Q: The target is the sigma-B activity negative regulator from an unclassified Synechococcus, with this sequence: MIAMASASPSHRESFLVPSQLDGVGEVLARFERLRSAQINDTLWVEGQTALMEGFTNAVRHAHRDLSPPPPIAIELSRSSVELRIQIDDHGPGYDMEEAWRQLDREQASSDYDPLEREAHWGLVLLRQLQRQRGWQITYQRRREQGYRLSISHRIDPLPSQAPSGAGSGG

The starting nanobody, numbered sequentially along its chain, is: EVQLVESGGGLVQPGRSLTLSCAASGFSVSTYFMGWYRQAPGKQRELVAAILATITYYADSVKGRFTISRDNAKNSIYLQMNSLRPEDTALYYCAALDPVTRELYWGQGTQVTVSS

Predicted starting complex, target first:
Amino acid sequence: MIAMASASPSHRESFLVPSQLDGVGEVLARFERLRSAQINDTLWVEGQTALMEGFTNAVRHAHRDLSPPPPIAIELSRSSVELRIQIDDHGPGYDMEEAWRQLDREQASSDYDPLEREAHWGLVLLRQLQRQRGWQITYQRRREQGYRLSISHRIDPLPSQAPSGAGSGG
Amino acid sequence: EVQLVESGGGLVQPGRSLTLSCAASGFSVSTYFMGWYRQAPGKQRELVAAILATITYYADSVKGRFTISRDNAKNSIYLQMNSLRPEDTALYYCAALDPVTRELYWGQGTQVTVSS
Repeated sequence: MIAMASASPSHRESFLVPSQLDGVGEVLARFERLRSAQINDTLWVEGQTALMEGFTNAVRHAHRDLSPPPPIAIELSRSSVELRIQIDDHGPGYDMEEAWRQLDREQASSDYDPLEREAHWGLVLLRQLQRQRGWQITYQRRREQGYRLSISHRIDPLPSQAPSGAGSGG
Repeated sequence: EVQLVESGGGLVQPGRSLTLSCAASGFSVSTYFMGWYRQAPGKQRELVAAILATITYYADSVKGRFTISRDNAKNSIYLQMNSLRPEDTALYYCAALDPVTRELYWGQGTQVTVSS
């Protein structure tokens, strides 16, 4: 049983999605429901892309050897201070910290190309979001089975003025 | 259908500036990984700059001189090239990577020639 978020989220989407790449559209559509004036465009695009990477990694890699692959559980939430993405897979996992260290060594090469098909650009993205953009990203084994990818970022609370479109001073 | 159309190339003198544009259709530039590559005669195509979500990468040879940017409203990316040098002479390509299918799409290229 997944415990409800301890913070008091303003909005939450919790759902299962088939472990197939064509589900990415529904996943992103559900994320869109969390859009808020608290989330600037930069942070929003980062979150969208991180969610897409996390989902496609669960489908392509975590569930690669599972037949039939079980559904992927996703929780998306926004509180007054945090945007949070949680993706639960049923795979054997991997050591993400070590994979990031290996990517750091590869990025020191002068011929590094993040758009190359074999460059593991999804892990590159997550690493740089964590290093340089303030995203908290962990990939940890679950008690039951499988792994949880957790991706979160602080958002600024709305000013003390009313958030619902009352006339705020310029 | 994914399409990428580059523009803005030309002949310029060393030390001058040029802005390349890439107009995209068939997808949103905000959700794809986007980049600029270049290929000089007799050389392999090389990455110049890329933007993945909001993270930018630059080849060492252009850091501090070139800037990649994105305009979601115009569904376009740009490459601002300052302090141009003769070794920047190349055919410049816009590239887009579909993050779901891993397909990489290319434009036709726009020529930049830096010479006295």

A: All structures and binding outcomes here are computed predictions, not measurements.

Q: The binder's A53, in CDR2, rests against T49 on a target helix. How does A53S alter the interaction?

A: The predicted interaction is enhanced, and A53S becomes the incumbent. Serine keeps the contact with target T49, adds a hydrogen bond to it and reaches target L125. A small hydroxyl probably suits this spot because it can pair with the threonine without needing much room.

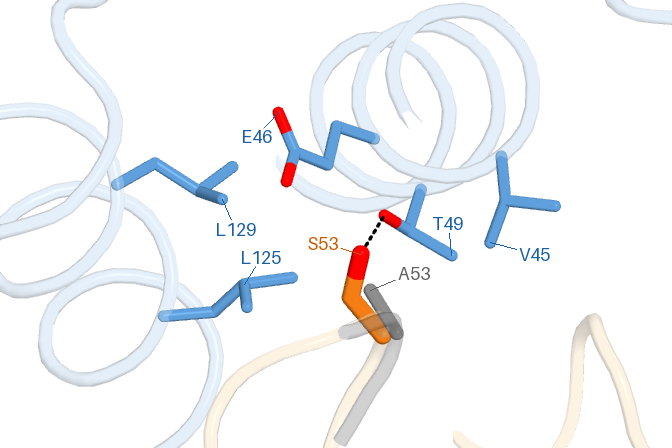
A53S near target T49 and L125, with the old side chain gray, the new one orange and target residues blue. These views use one predicted model apiece and draw its polar contacts as dashes; the text counts only contacts that most of the models share.

Q: Binder I55, also in CDR2, lies against target Q128, L129, Q132 and R133. I need a binder at least as good as the incumbent. Does I55F clear that bar?

A: No, it is predicted to fall short. The ring keeps those partners and adds target L125, while binder T54 and Y57 gain hydrogen bonds to target R133 and Q128, respectively. These added contacts do not explain the loss.

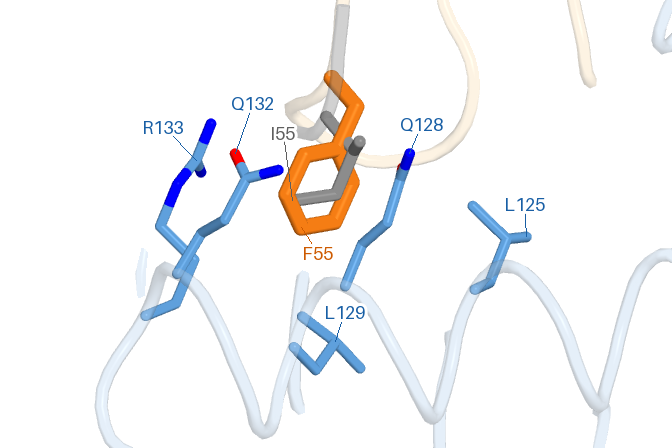
I55F among target L125, Q128, L129, Q132 and R133.

Q: In the binder's CDR3, P99 contacts target M52, and T101 grazes target R60. True or false: P99L/T101E would outperform the incumbent.

A: False, it is expected to underperform. The binder adopts a different pose, with L99 against target V124, L125 and Q128, and E101 finding no lasting partner. Losing proline's rigidity may reshape the loop, but the two mutations cannot be judged separately.

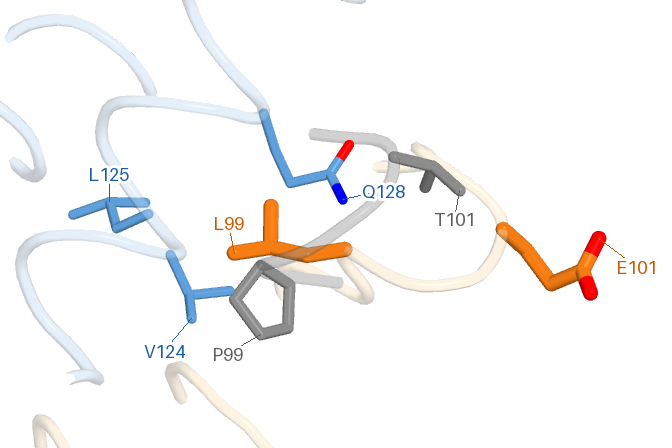
P99L/T101E near target V124, L125 and Q128, with the old binder laid onto the new pose.

Q: Binder T31, in CDR1, only brushes target Q48, T49 and M52. Does T31L sacrifice binding strength?

A: No, predicted strength improves greatly, and T31L joins A53S in the incumbent. Leucine settles against target Q48 and M52. Its longer, nonpolar side chain probably covers a stretch of helix that threonine can hardly reach.

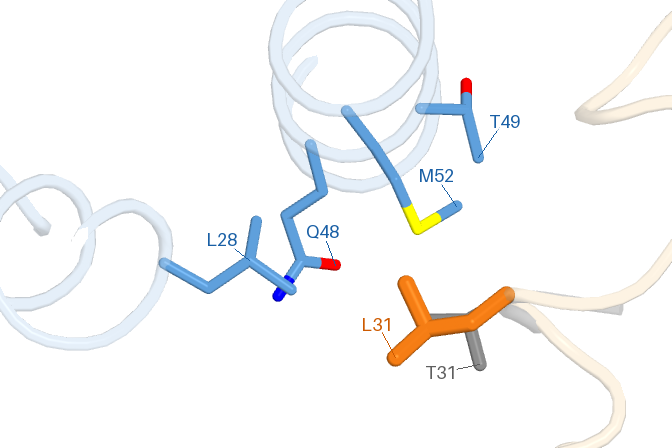
T31L beside target L28, Q48, T49 and M52.

Q: The binder's L52, in CDR2, sits on P114 in a target loop. Is L52Y better, worse or a tie?

A: Worse, by the prediction, so leucine stays. Tyrosine trades P114 for target T49, M52, E53, W121 and L125, hydrogen bonding to E53. Meanwhile binder F33 loses target L125, and binder I55 loses target Q132. The large ring may gain its contacts at the expense of its neighbors and of the hold on the loop.

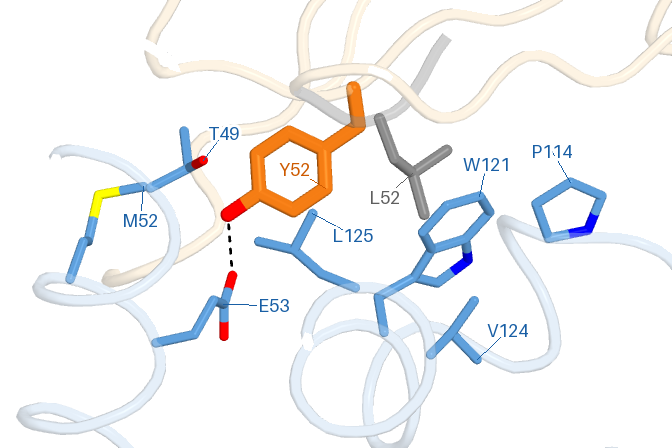
L52Y with target T49, M52, E53, P114, W121 and L125.

Q: Binder T101 now makes a backbone hydrogen bond to target R60. Binder R102 leans on target R60 and W121, bringing like charges close. What does T101D/R102Y do to the interaction?

A: The modelled interaction is greatly diminished. Y102 keeps both contacts and removes the charge repulsion, but D101 only skims R60. The lost backbone hydrogen bond may matter, although either mutation could be responsible.

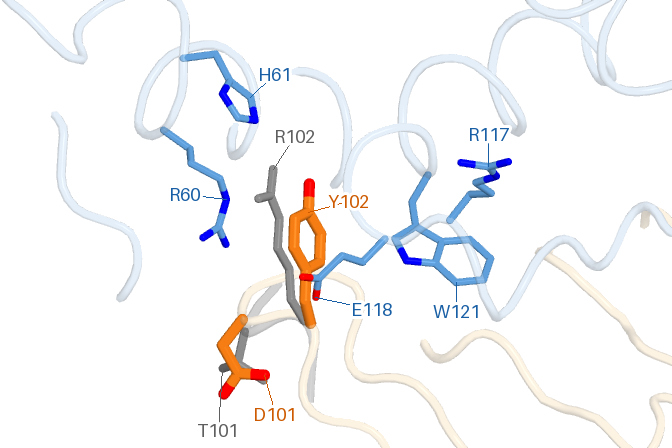
T101D/R102Y near target R60, H61 and W121.

Q: Binder S53 hydrogen bonds to target T49 and touches L125, while binder L104, in CDR3, has only a glancing contact with target L115. Is S53N/L104V at least as good as the incumbent?

A: No, it is predicted to fall far short. No reliable bound arrangement emerges, so there are no new contacts to interpret. Asparagine may be too large for the serine's site, but L104V could also contribute.

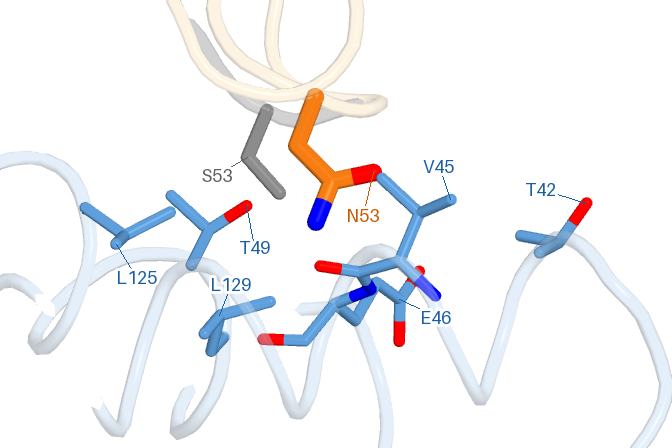
S53N beside target V45, E46, T49 and L125.

Q: Binder Y57, in CDR2, lies on target Y112 and P114, and binder R102 still sits against target R60 and W121. True or false: Y57F/R102E would bind better than the incumbent.

A: True, it is predicted to bind better, and both mutations are carried forward with T31L/A53S. F57 keeps the loop contacts and adds target V124. E102 stays against R60 and W121 and forms a salt bridge with R60. Turning repulsion into attraction is a plausible gain, as is the extra nonpolar packing, but no variant isolates either.

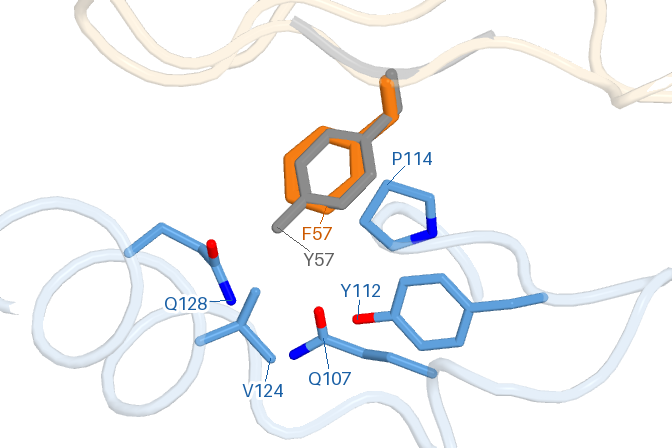
Y57F near target Y112, P114 and V124.

Q: Binder P99 currently touches target M52 and W121. Does P99R cost any binding strength?

A: No, computed strength is about the same, and the incumbent keeps its proline. Arginine retains both partners and adds a salt bridge to target E53 and a backbone hydrogen bond to target R60. It also brings positive charge near R60, and binder V100 loses target M52, so gains and costs may cancel.

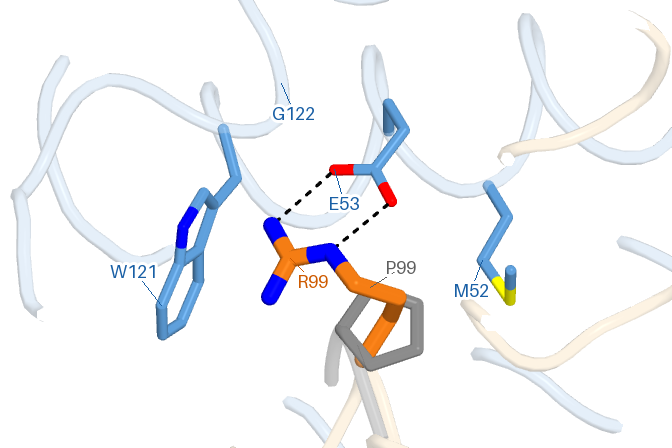
P99R beside target M52, E53 and W121.

Q: Binder I55 contacts target Q128, L129, Q132 and R133. Binder V100, in CDR3, nestles among target L21, V24, M52 and T56, with a backbone hydrogen bond to R60. How would you tag I55L/V100E: better, worse or tie?

A: Worse, by a large predicted margin. E100 keeps L21 and the bond to R60, and it hydrogen bonds to the backbone of target D22, but it leaves V24, M52 and T56. L55 swaps target Q132 for L125, which binder S53 no longer touches. Placing a charge in a mostly nonpolar patch is a likely cost, though I55L may share the blame.

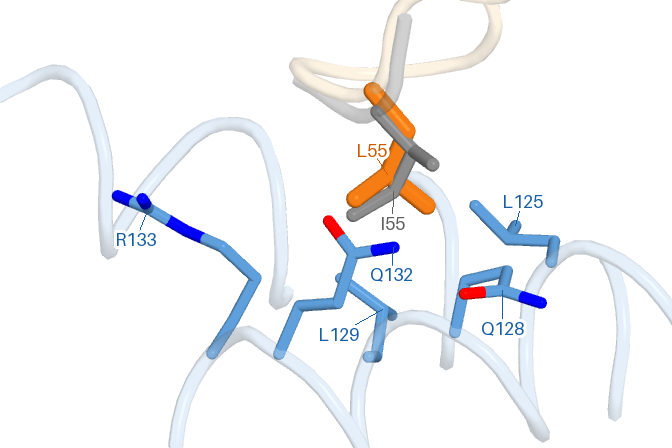
I55L among target L125, Q128, L129, Q132 and R133.

Q: In the incumbent, binder L31 rests on target Q48. How does the reversion L31T alter the interaction?

A: The predicted interaction is diminished, so leucine remains. Threonine touches target M52 but gives up Q48. This agrees with the earlier change in the opposite direction and suggests that the longer nonpolar side chain fits this surface better.

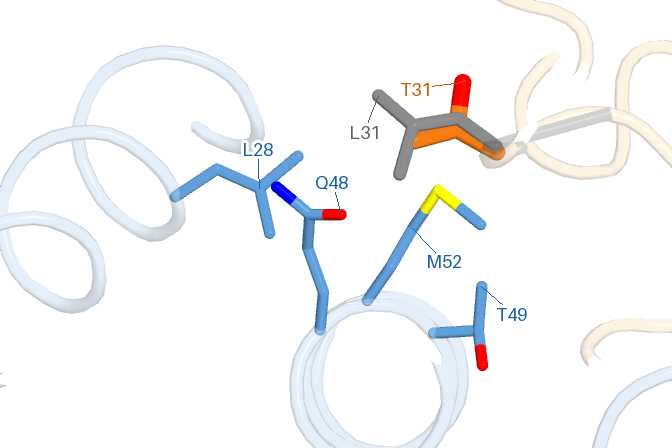
L31T beside target L28, Q48, T49 and M52.

Q: Binder S53 hydrogen bonds to target T49 and contacts L125, and its CDR2 neighbor T54 hydrogen bonds to target E46. Does S53M/T54N at least match the incumbent?

A: No, its predicted binding falls far short. The variant has no trustworthy placement on the target. Methionine cannot replace serine's hydroxyl and may crowd the helix, but its effect cannot be separated from that of T54N.

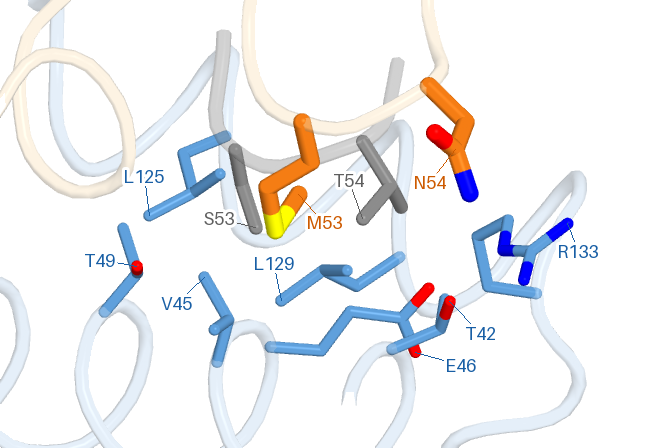
S53M/T54N near target T42, E46, T49 and L125.

Q: Binder F33, in CDR1, presses against target E53, L115, W121 and L125. True or false: F33G would outperform the incumbent.

A: False, the two are expected to roughly tie, and phenylalanine is kept. Glycine retains only a faint touch on target L115. The contacts do not explain why losing the whole ring matters so little.

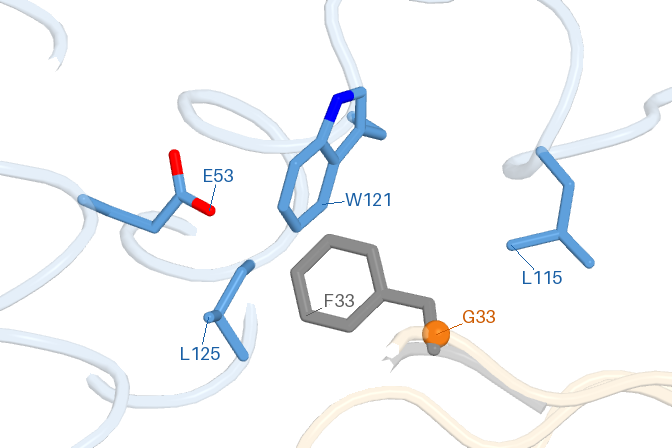
F33G with target E53, L115, W121 and L125.

Q: Binder F57 lies against target Y112, P114 and V124. Does F57T sacrifice binding strength?

A: Yes, predicted strength drops. Threonine makes no persistent contact with the target. Both tyrosine and phenylalanine reach Y112 and P114 from here, so the site probably needs the length and flat face of a ring.

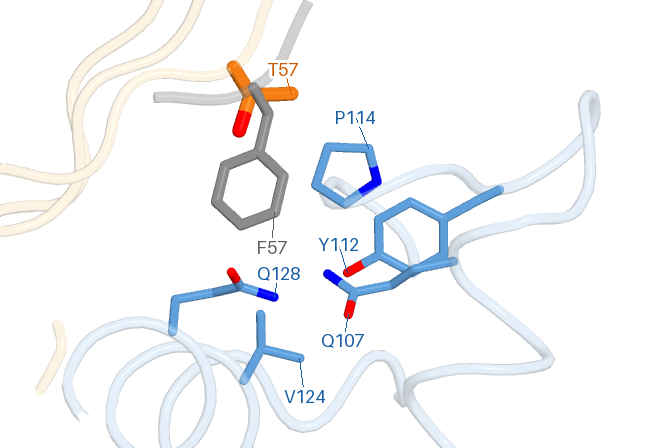
F57T near target Y112, P114 and V124.

Q: Binder S53 still touches target T49 and L125, with its hydrogen bond to T49. Which tag fits S53V: better, worse or tie?

A: Far worse in the prediction, so serine stays. Valine contacts target V45, E46, T49 and L125, but the hydrogen bond is gone, and binder F57 loses target V124. A branched, nonpolar side chain probably crowds the site while leaving the target's hydroxyl without its partner.

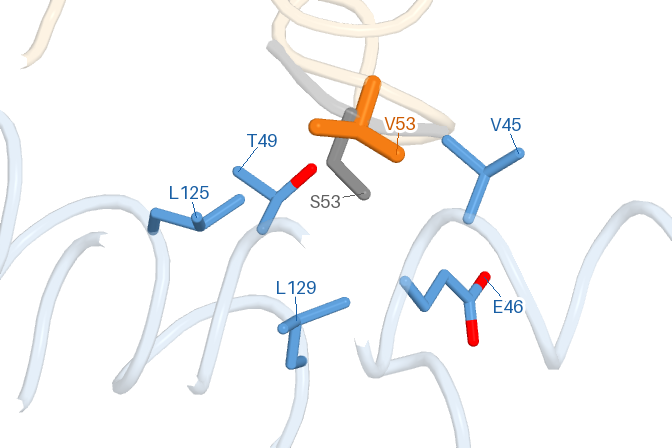
S53V beside target V45, E46, T49 and L125.

Q: Which design is best overall?

A: The variant carrying T31L/A53S/Y57F/R102E. It is predicted to bind far better than the starting nanobody, and its interface is modelled with confidence. Its sequence is: EVQLVESGGGLVQPGRSLTLSCAASGFSVSLYFMGWYRQAPGKQRELVAAILSTITFYADSVKGRFTISRDNAKNSIYLQMNSLRPEDTALYYCAALDPVTEELYWGQGTQVTVSS

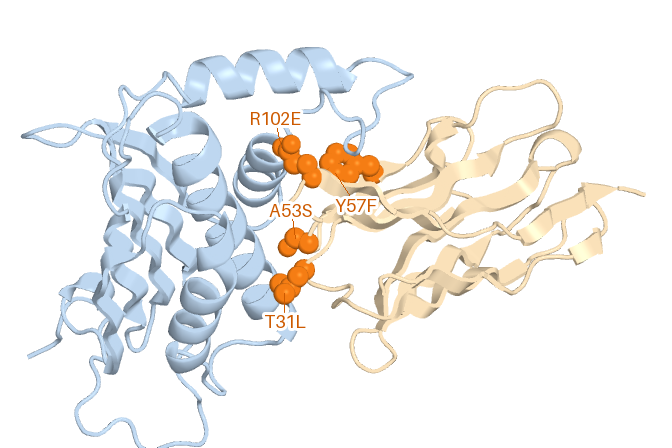
The whole final complex, with the target pale blue, the binder pale orange and the side chains of T31L/A53S/Y57F/R102E as orange spheres.

Q: What does this target want from a binder?

A: The predictions most clearly favor a close fit along the target's helical stretch from E46 to M52. That means leucine at binder position 31, against target Q48, and a small hydroxyl side chain at 53, bonded to target T49. Beside it, binder T54 bonds to target E46.

At the target's Y112 to L115 loop, they favor an aromatic ring at binder position 57 and leucine over tyrosine at 52. The binder's framework residues Y37 and L47 also contact this loop but are untested. Near target L129, isoleucine is preferred to phenylalanine at binder position 55.

In CDR3, the favored design has a nonpolar V100 against target L21, V24 and M52, and an acidic E102 facing target R60, though both preferences rest on paired mutations.

The predictions argue against side chains larger than serine at binder position 53 and against threonine at 31 or 57. Less certainly, they discourage acids at 100 or 101. They also caution against judging by contacts alone: in the binder, F55 adds contacts and fares worse, while F33 can lose its ring with little predicted change.